Reading an antibody interface on a leucine-rich repeat protein

The binder covers a surface near the target's N-terminus, made of a short strand, a nearby helix and tyrosine-bearing loops. The target is a leucine-rich repeat-containing protein from Hydroidolina, possibly a single domain of it, and the binder is an antibody Fv. All structures and binding outcomes here are computational estimates, and none has been measured.

Target sequence: MSIFAGLDDSSGSNIDFSLSLSYQGLNEIPEDVIKKHSKQTTSLDLSYNIFKCLISLRQFDQLHTVILDHNALDEHFCFPGKFPAIKLLSVNGNKIANLSVFVNRMSQDLPNLTFLSMMKNDAAPSYFNGGTKSQNEDYRSYVISHFPKLRNLDGWPILDGEREQAYRLYGKRWKIKKRTASSYT

Starting antibody: VH: QVQLVQSGAEVKKPGASVKLSCKASGFSLANAYISWVRQAPGQGLEWMGEISTHSGKTNYAQKFQGRVTITADTSTSTAYMELSSLRSEDTAVYYCARTFTIKFFGGSSLTLRVFTSWGQGTLVTVSS VL: DIQMTQSPSSLSASVGDKVTITCHASQGIRKLLAWYQQKPGKAPKPLIYAARFLLSGVPSRFSGGGSGADYTLTISSLQPEDFATYYCQQSYSTTLTFGQGTKVEIK

This is the structural model for those sequences.
């Protein structure tokens, strides 16, 4: 049963049921929260905690959006299985240092991701962490090549030219699929 | 498991100050909310204030404003409460408690706050 | 400050009785209310959050309800371990307040 069904807000017009446990000092989601709320939650905010693994998400089978900003995640974390319904992942301000390990794992776990934000991780060079424009462009191309449905990376739309460049540089595994697609903006 | 372990009982004279400690384990004190609640003998629970440990921002009940100071040291996982200008009516058991916050967003937002974990309590006796 | 008034202040009951405790807030609090049980010499124990959700390990004989300014805690069949003092607490305001307590005593 949704928590909104028991509160004055149960008639809501929104398509998402969002739950925030931010700033709670958590390394796991409490069992009471999982039992009461996991089956209704479509958007989950776990920002500003100390998560290192995501096993607590196994019961959350309706997720479309996951916010994990400012946790303790490195590149070895994984989702507890595939989550093809997740469209948005944010992991800003974590400890992700190896881009290849992270991106290969997340593209398998989240095959339909349309929005990724991973700013302020060593794996994501940008103006904010001392990365050059060239390093940022290479990083974007690598990420874009692994997520065929990605439309936004780090808050910036992915341009047609960027996606073409990504396929040129890294895109052997996408060449057959791209040749058969009708349009890709 | 979440645990809050408080400092031991204190006997104080009127006009003195007391500083109590509350050591946290089983969660990160770096991003948490800790409240202090007191209970005079035979009386109900009285919320004194809280600290948001990540910002250091405090919120005190008006009754204690100017006399209470709540702090936290995240390097030692310890919250503190200091109460000054003690009087006999400040004789009470003082609890620290973790405030667990759940926010829900839909057509509007709702914030649920509950004291899920409590320390064992510290008796402070103020007598001449 | 939002004042929380519990009723009754105390009651005597026998094992097996149905017990209902009420909590009245000085304004609507949108179900942002928790219930606590406290036994002598012990810290309070949370029972219910958001007016109606039982915390883990709380027996199903406990239930909560209400809306607006008026809330209830019900014990459907009182057990020996339920003799305690019960407190409501609102979190609608940033200044948290408790009810004065309801002592449930053995008859």
């Amino acid at each position: 049963m949704s928590i909104f069904a028991g509160l004055d807000d149960s008639s809501g017009s929104n398509i998402d049921f969002s739950l925030s446990l931010s700033y709670q000092g958590l390394n796991e989601i409490p069992e009471d929260v999982i039992k009461k709320h996991s089956k209704q939650t479509t958007s989950l905010d776990l920002s500003y905690n100390i998560f290192k693994c995501l096993i607590s998400l196994r019961q959350f089978d309706q997720l479309h959006t996951v916010i994990l900003d400012h946790n303790a995640l490195d590149e070895h974390f994984c989702f507890p299985g595939k989550f093809p319904a997740i469209k948005l992942l944010s992991v800003n301000g974590n400890k992700i240092a190896n881009l290849s390990v992270f991106v290969n794992r997340m593209s398998q776990d989240l095959p339909n991701l349309t929005f990724l934000s991973m700013m302020k991780n060593d794996a994501a060079p940008s103006y904010f962490n001392g990365g050059t424009k060239s390093q940022n462009e290479d990083y974007r191309s690598y990420v874009i090549s692994h997520f065929p449905k990605l439309r936004n990376l780090d808050g910036w739309p992915i341009l047609d030219g960027e996606r073409e460049q990504a396929y040129r540089l890294y895109g052997k595994r996408w060449k057959i699929k791209k040749r058969t697609a009708s349009s890709y903006t | 498991q979440v645990q809050l372990v408080q400092s031991g009982a204190e006997v104080k004279k009127p006009g003195a100050s007391v500083k109590l400690s509350c050591k946290a384990s089983g969660f990160s004190l770096a991003n948490a909310y800790i409240s202090w609640v007191r209970q005079a003998p035979g009386q109900g629970l009285e919320w004194m204030g809280e600290i948001s440990t990540h910002s250091g921002k405090t919120n005190y009940a008006q009754k204690f404003q100017g006399r209470v100071t709540i702090t936290a040291d995240t390097s030692t996982s310890t919250a503190y409460m200091e109460l000054s200008s003690l009087r006999s009516e400040d004789t009470a058991v003082y609890y620290c408690a973790r405030t667990f916050t759940i926010k829900f967003f839909g057509g509007s937002s709702l914030t649920l706050r509950v004291f899920t974990s409590w320390g064992q309590g510290t008796l402070v006796t103020v007598s001449s | 400050d939002i004042q929380m008034t519990q009723s009754p202040s105390s009651l005597s009951a026998s094992v097996g009785d149905k017990v209902t405790i009420t909590c009245h807030a000085s304004q609507g609090i949108r179900k942002l209310l928790a219930w606590y049980q406290q036994k002598p010499g012990k810290a309070p124990k949370p029972l219910i959050y958001a007016a109606r959700f039982l915390l883990s390990g709380v027996p199903s004989r406990f239930s909560g309800g209400g809306s607006g300014a008026d809330y209830t805690l019900t014990i459907s069949s009182l057990q020996p371990e339920d003799f305690a003092t019960y407190y409501c607490q609102q979190s609608y305001s940033t200044t948290l307040t408790f009810g004065q307590g309801t002592k449930v005593e053995i008859k």

Antibody residues carry H: or L: for the heavy or light chain and are numbered sequentially along each chain. Target residues have no prefix. Each variant is compared with the parent sequence, the best design up to that point.

1. Problem: In CDR-H1, H:N31 lies against Y23 and Y48 and makes backbone hydrogen bonds with Q24 and G25. What does H:N31L do? Solution: Predicted affinity rises, and the variant becomes the parent sequence. Leucine keeps those contacts and also reaches N49, although H:L110 loses L7. A nonpolar side chain probably suits the tyrosine rings better than an amide does.

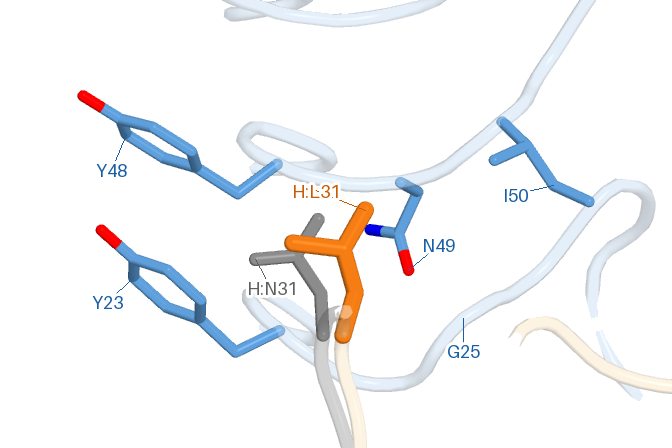
H:N31L with target Y23, G25, Y48, N49 and I50; close-ups show the old side chain in gray, the new in orange and target residues in blue. In every panel, a dashed line is a polar contact in that particular model; only those that persist from model to model count as bonds in the text.

2. Problem: H:F104, in CDR-H3, touches F17, L19 and H37. How does H:F104M compare? Solution: Predicted affinity holds steady, so the parent sequence stays. Methionine retains only F17, suggesting that the aromatic ring is dispensable here.

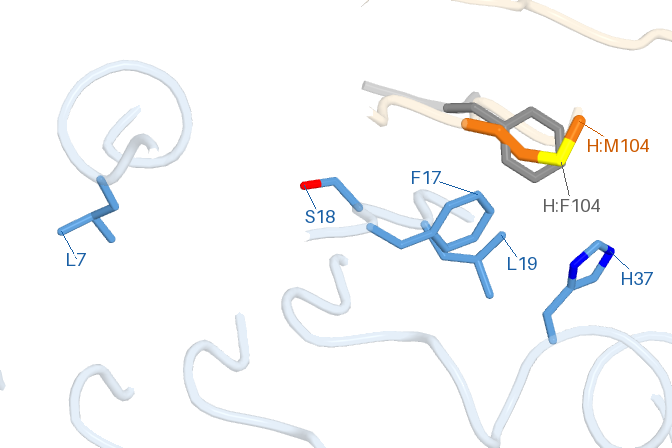
H:F104M with target L7, F17, S18, L19 and H37.

3. Problem: H:A32 just grazes Y23. What follows from adding a hydroxyl with H:A32S? Solution: There is no real change in predicted affinity, and the mutation is dropped. Serine brushes Y23 and Q24 without forming a hydrogen bond, while neighboring H:Y33 loses Y23.

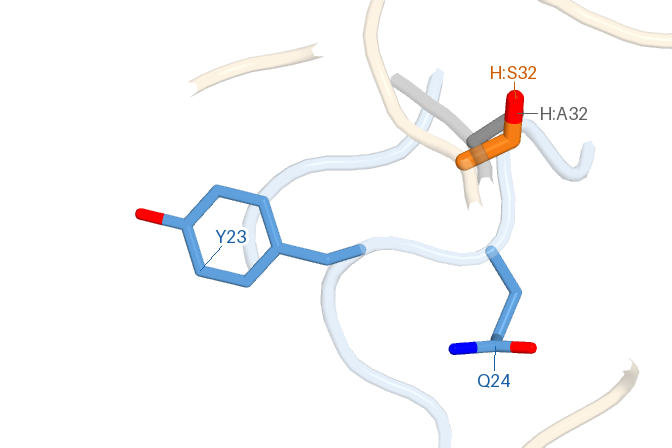
H:A32S beside target Y23 and Q24.

4. Problem: L:R52, in CDR-L2, makes glancing contact with L7. Does L:R52H matter? Solution: Predicted affinity stays level, and arginine remains. Histidine finds no stable contact, so the original touch probably contributes little.

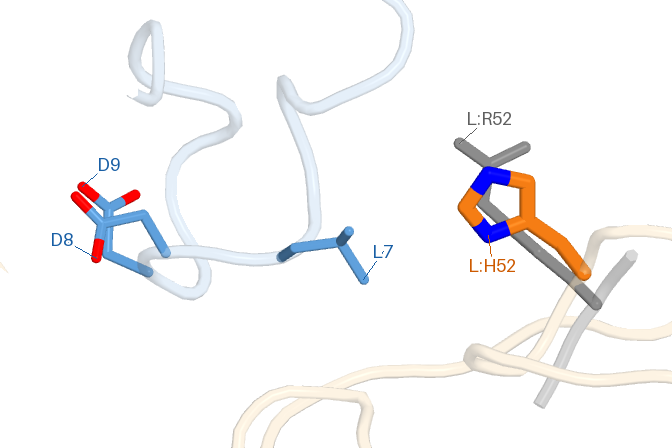
L:R52H with target L7, D8 and D9.

5. Problem: H:I102 rests on L21, L:R30 has no consistent contact, and L:S56 hydrogen-bonds to D32 through both backbone and side chain. What happens with H:I102V, L:R30P and L:S56H together? Solution: Predicted affinity falls sharply, and all are discarded. Valine keeps L21, proline skims I3, and histidine retains only the backbone bond to D32. Losing the serine hydroxyl or stiffening CDR-L1 could be responsible, but neither is tested alone.

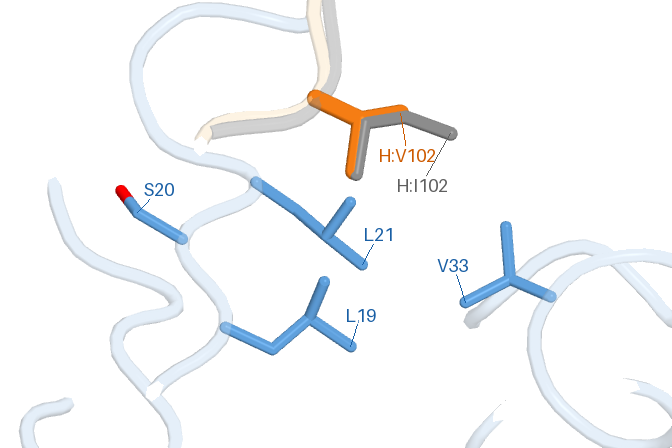
H:I102V with target L19, S20, L21 and V33.

6. Problem: H:H54 touches Y23, H:F105 lies against S18 and pairs with its backbone, and L:R52 grazes L7. What about H:H54Y, H:F105K and L:R52K? Solution: The combination leaves predicted affinity about the same and is not kept. Tyrosine adds Y48, H:K105 keeps only the backbone bond, and L:K52 brushes M1 and G6. Elsewhere, H:L110 and L:A50 gain contacts while H:Y33 loses Y23, so gains and losses may cancel.

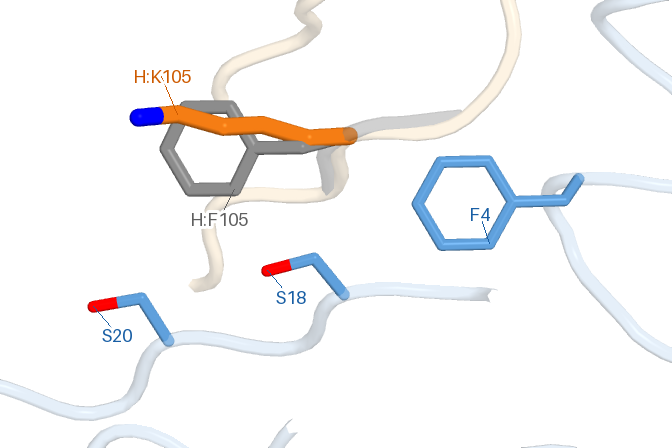
H:F105K with target F4, S18 and S20.

7. Problem: H:S28 sits against G25 and I50, bonding to the G25 backbone; H:F105 contacts S18; and L:F53 touches K36 and H37. How do H:S28A, H:F105K and L:F53L fare? Solution: Predicted affinity rises, and all three enter the parent sequence. Alanine preserves serine's contacts, lysine keeps the S18 backbone bond, and leucine touches K36 but not H37. These contacts do not explain the gain, and no single mutation can take the credit.

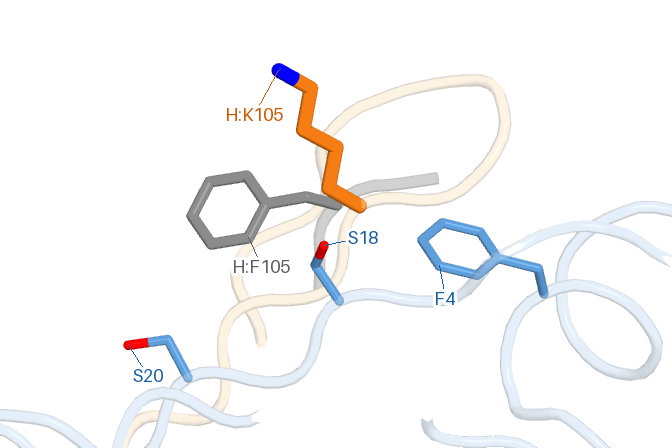
H:F105K alongside target F4, S18 and S20.

8. Problem: H:A32 grazes Y23, H:L110 leans on F4 and L7, and L:K31 has no consistent partner. What do H:A32Y, H:L110V and L:K31T produce? Solution: Predicted affinity falls steeply, and the variant is set aside. It cannot be placed reliably on the target, so its contacts are unknown. Tyrosine might crowd CDR-H1, or valine might be too short for the nonpolar patch, but these effects cannot be separated.

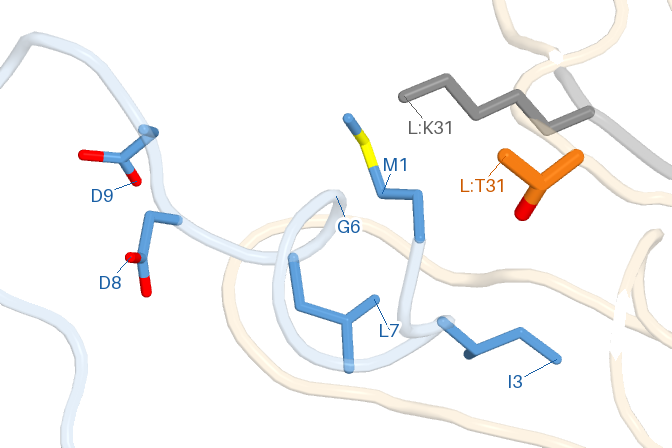
L:K31T with target M1, I3, G6, L7, D8 and D9.

9. Problem: The backbone of H:T101 hydrogen-bonds to Q24. What is the effect of H:T101D? Solution: A large fall in predicted affinity leaves threonine in place. The bond survives, but H:Y33 loses Y23 and H:L110 loses F4. Aspartate may bring a poorly accommodated charge or alter the shape of CDR-H3.

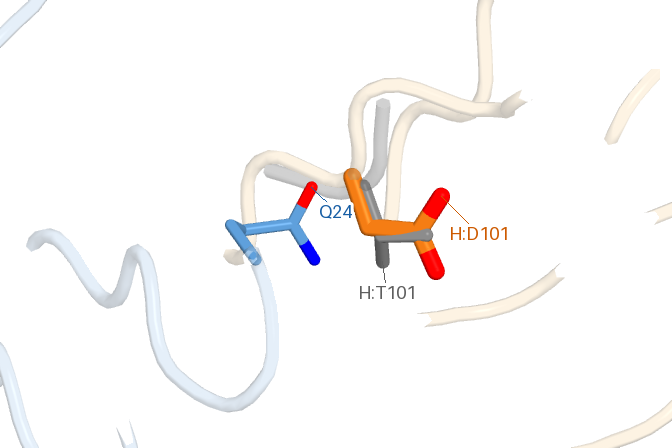
H:T101D beside target Q24.

10. Problem: The framework residue L:Y49 presses against K36 and hydrogen-bonds to H37. What does removing its hydroxyl with L:Y49F do? Solution: Predicted affinity falls a long way, so tyrosine stays. Phenylalanine only skims both residues, the L:L54 backbone bond to K36 disappears, and H:Y33 loses Y23. The hydroxyl probably helps seat the light chain against the helix.

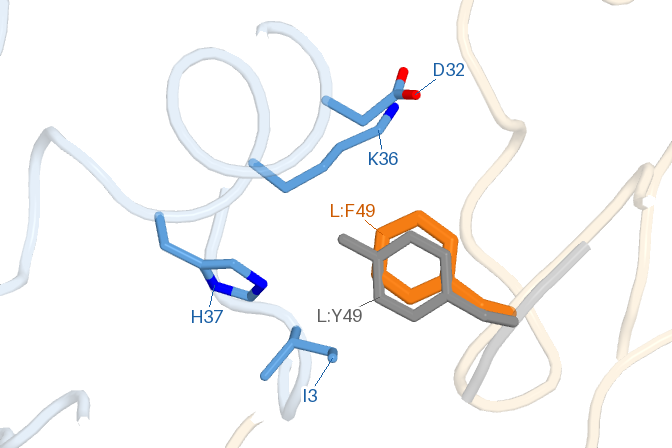
L:Y49F with target I3, D32, K36 and H37.

11. Problem: In the current parent sequence, H:F104 touches I3, F4, L19 and H37. How does H:F104M fare in this setting? Solution: This time predicted affinity rises, and methionine is carried forward. It keeps only I3 and F4, and H:L110 loses F4, so the contacts offer no clear explanation. Since the same mutation is neutral in variant 2, its value seems to depend on the mutations added in variant 7.

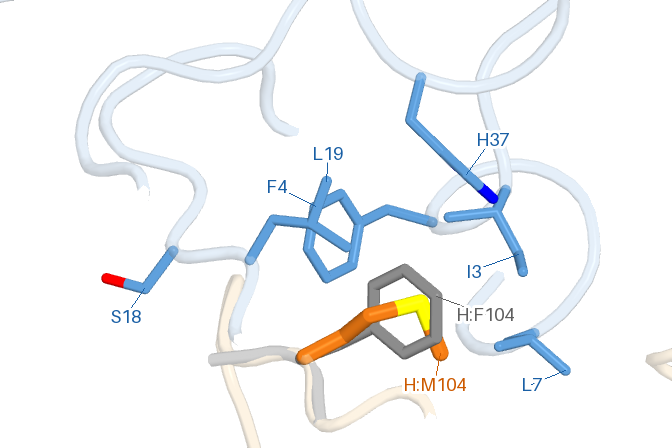
H:F104M with target I3, F4, L7, S18, L19 and H37.

12. Problem: L:R52 now rests against G6. What does L:R52H do here? Solution: Predicted affinity is again essentially unchanged, and the parent sequence stands. Histidine touches I3, H:M104 gains L19, H:L110 trades L7 for I3 and F4, and L:K31 loses G6. The target's N-terminal segment seems to allow several comparable arrangements.

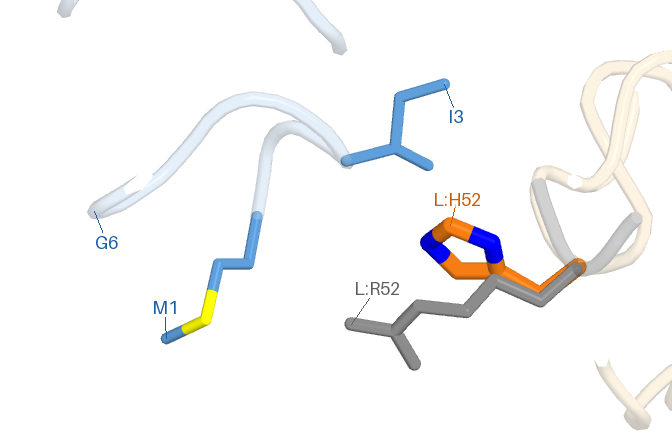
L:R52H with target M1, I3 and G6.

13. Problem: H:V114, near the end of CDR-H3, has no stable target contact. What comes of H:V114W? Solution: Predicted affinity rises, making this the parent sequence. Tryptophan has no stable contact either, but H:I102 and H:M104 both gain L19, while L:R52 loses G6. The larger ring may act indirectly by supporting the loop.

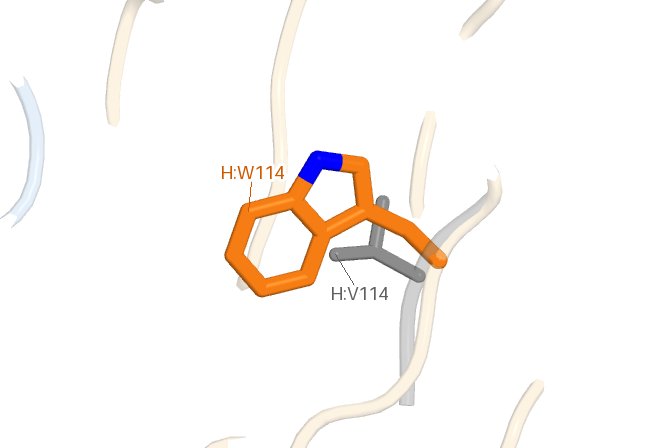
H:V114W, with no target residue close enough to be drawn.

14. Problem: H:F100 nestles among L21, Q24, L26, P30 and V33. What happens with H:F100P? Solution: Predicted affinity falls drastically, and phenylalanine is retained. No dependable binding position emerges for the variant. Proline probably leaves this largely nonpolar site unfilled and may also distort the loop.

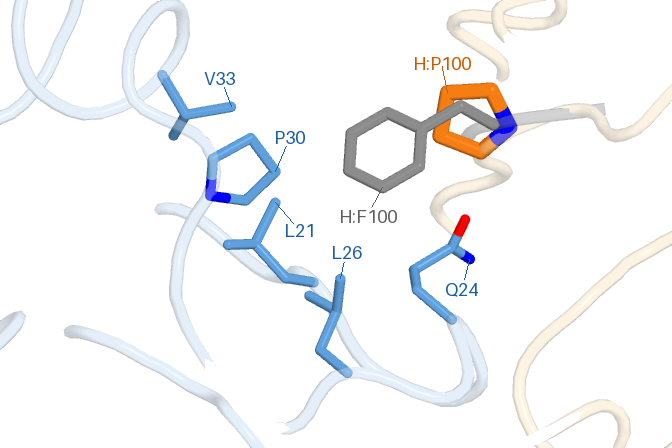
H:F100P laid onto the earlier design's pose, with target L21, Q24, L26, P30 and V33.

15. Problem: The H:R98 side chain hydrogen-bonds to the Q24 backbone. How does H:R98A compare? Solution: Predicted affinity falls, so arginine stays. Alanine makes no steady contact, and H:I102 loses L19. Arginine's reach probably helps tie the base of CDR-H3 to the target loop.

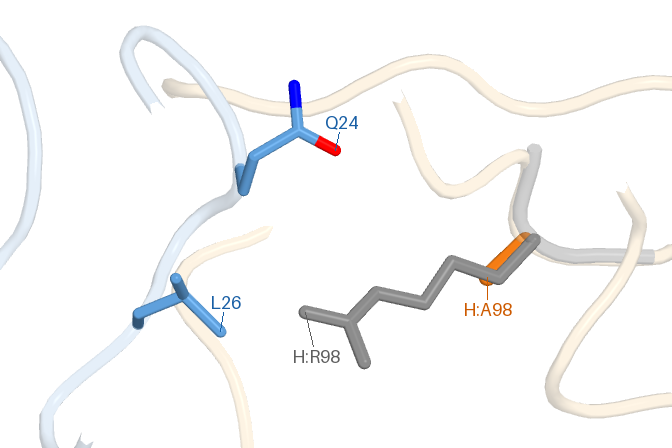
H:R98A with target Q24 and L26.

16. Problem: H:I102 lies against L19 and L21. What does H:I102P change? Solution: Predicted affinity hardly moves, and the mutation is not adopted. Proline only brushes L19, S20 and L21; H:F100 loses L21, while H:T101 gains a side-chain hydrogen bond to Q24. That bond may offset the looser packing.

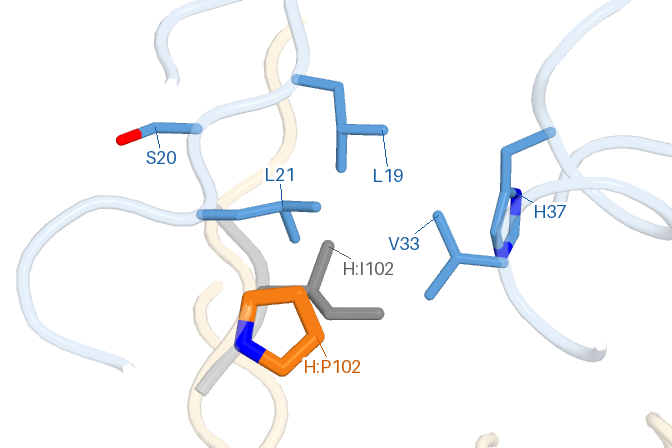
H:I102P with target L19, S20, L21, V33 and H37.

The best design is variant 13, carrying H:S28A, H:N31L, H:F104M, H:F105K, H:V114W and L:F53L. Its predicted affinity is far above the starting antibody's, and its interface is modelled with confidence.

Final antibody: VH: QVQLVQSGAEVKKPGASVKLSCKASGFALALAYISWVRQAPGQGLEWMGEISTHSGKTNYAQKFQGRVTITADTSTSTAYMELSSLRSEDTAVYYCARTFTIKMKGGSSLTLRWFTSWGQGTLVTVSS VL: DIQMTQSPSSLSASVGDKVTITCHASQGIRKLLAWYQQKPGKAPKPLIYAARLLLSGVPSRFSGGGSGADYTLTISSLQPEDFATYYCQQSYSTTLTFGQGTKVEIK

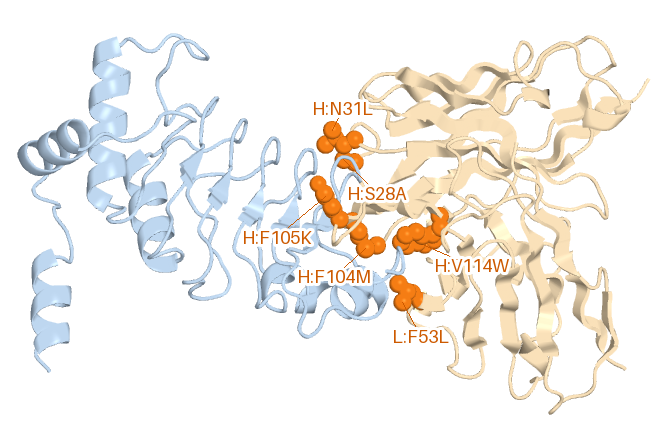
The whole final complex, with the target in pale blue, the binder in pale orange and side chains that differ from the start as orange spheres.

What does this target want from a binder? The predictions favor a large nonpolar ring at H:100 between L21 and V33, leucine at H:31 against Y23 and Y48, and arginine at H:98 reaching the Q24 backbone. On the helix, they favor tyrosine at L:49 with its hydroxyl bonded to H37. Serine at L:56, bonded to D32, and leucine at H:110, against F4 and L7, look worth keeping, though neither is tested alone.

Along the target's strand, H:K103 and H:K105 pair with S20 and S18 through their backbones. In the later parent sequences, the predictions prefer methionine at H:104 and tryptophan at H:114, while L:52 appears tolerant. They argue against proline at H:100, aspartate at H:101, alanine at H:98 and phenylalanine at L:49.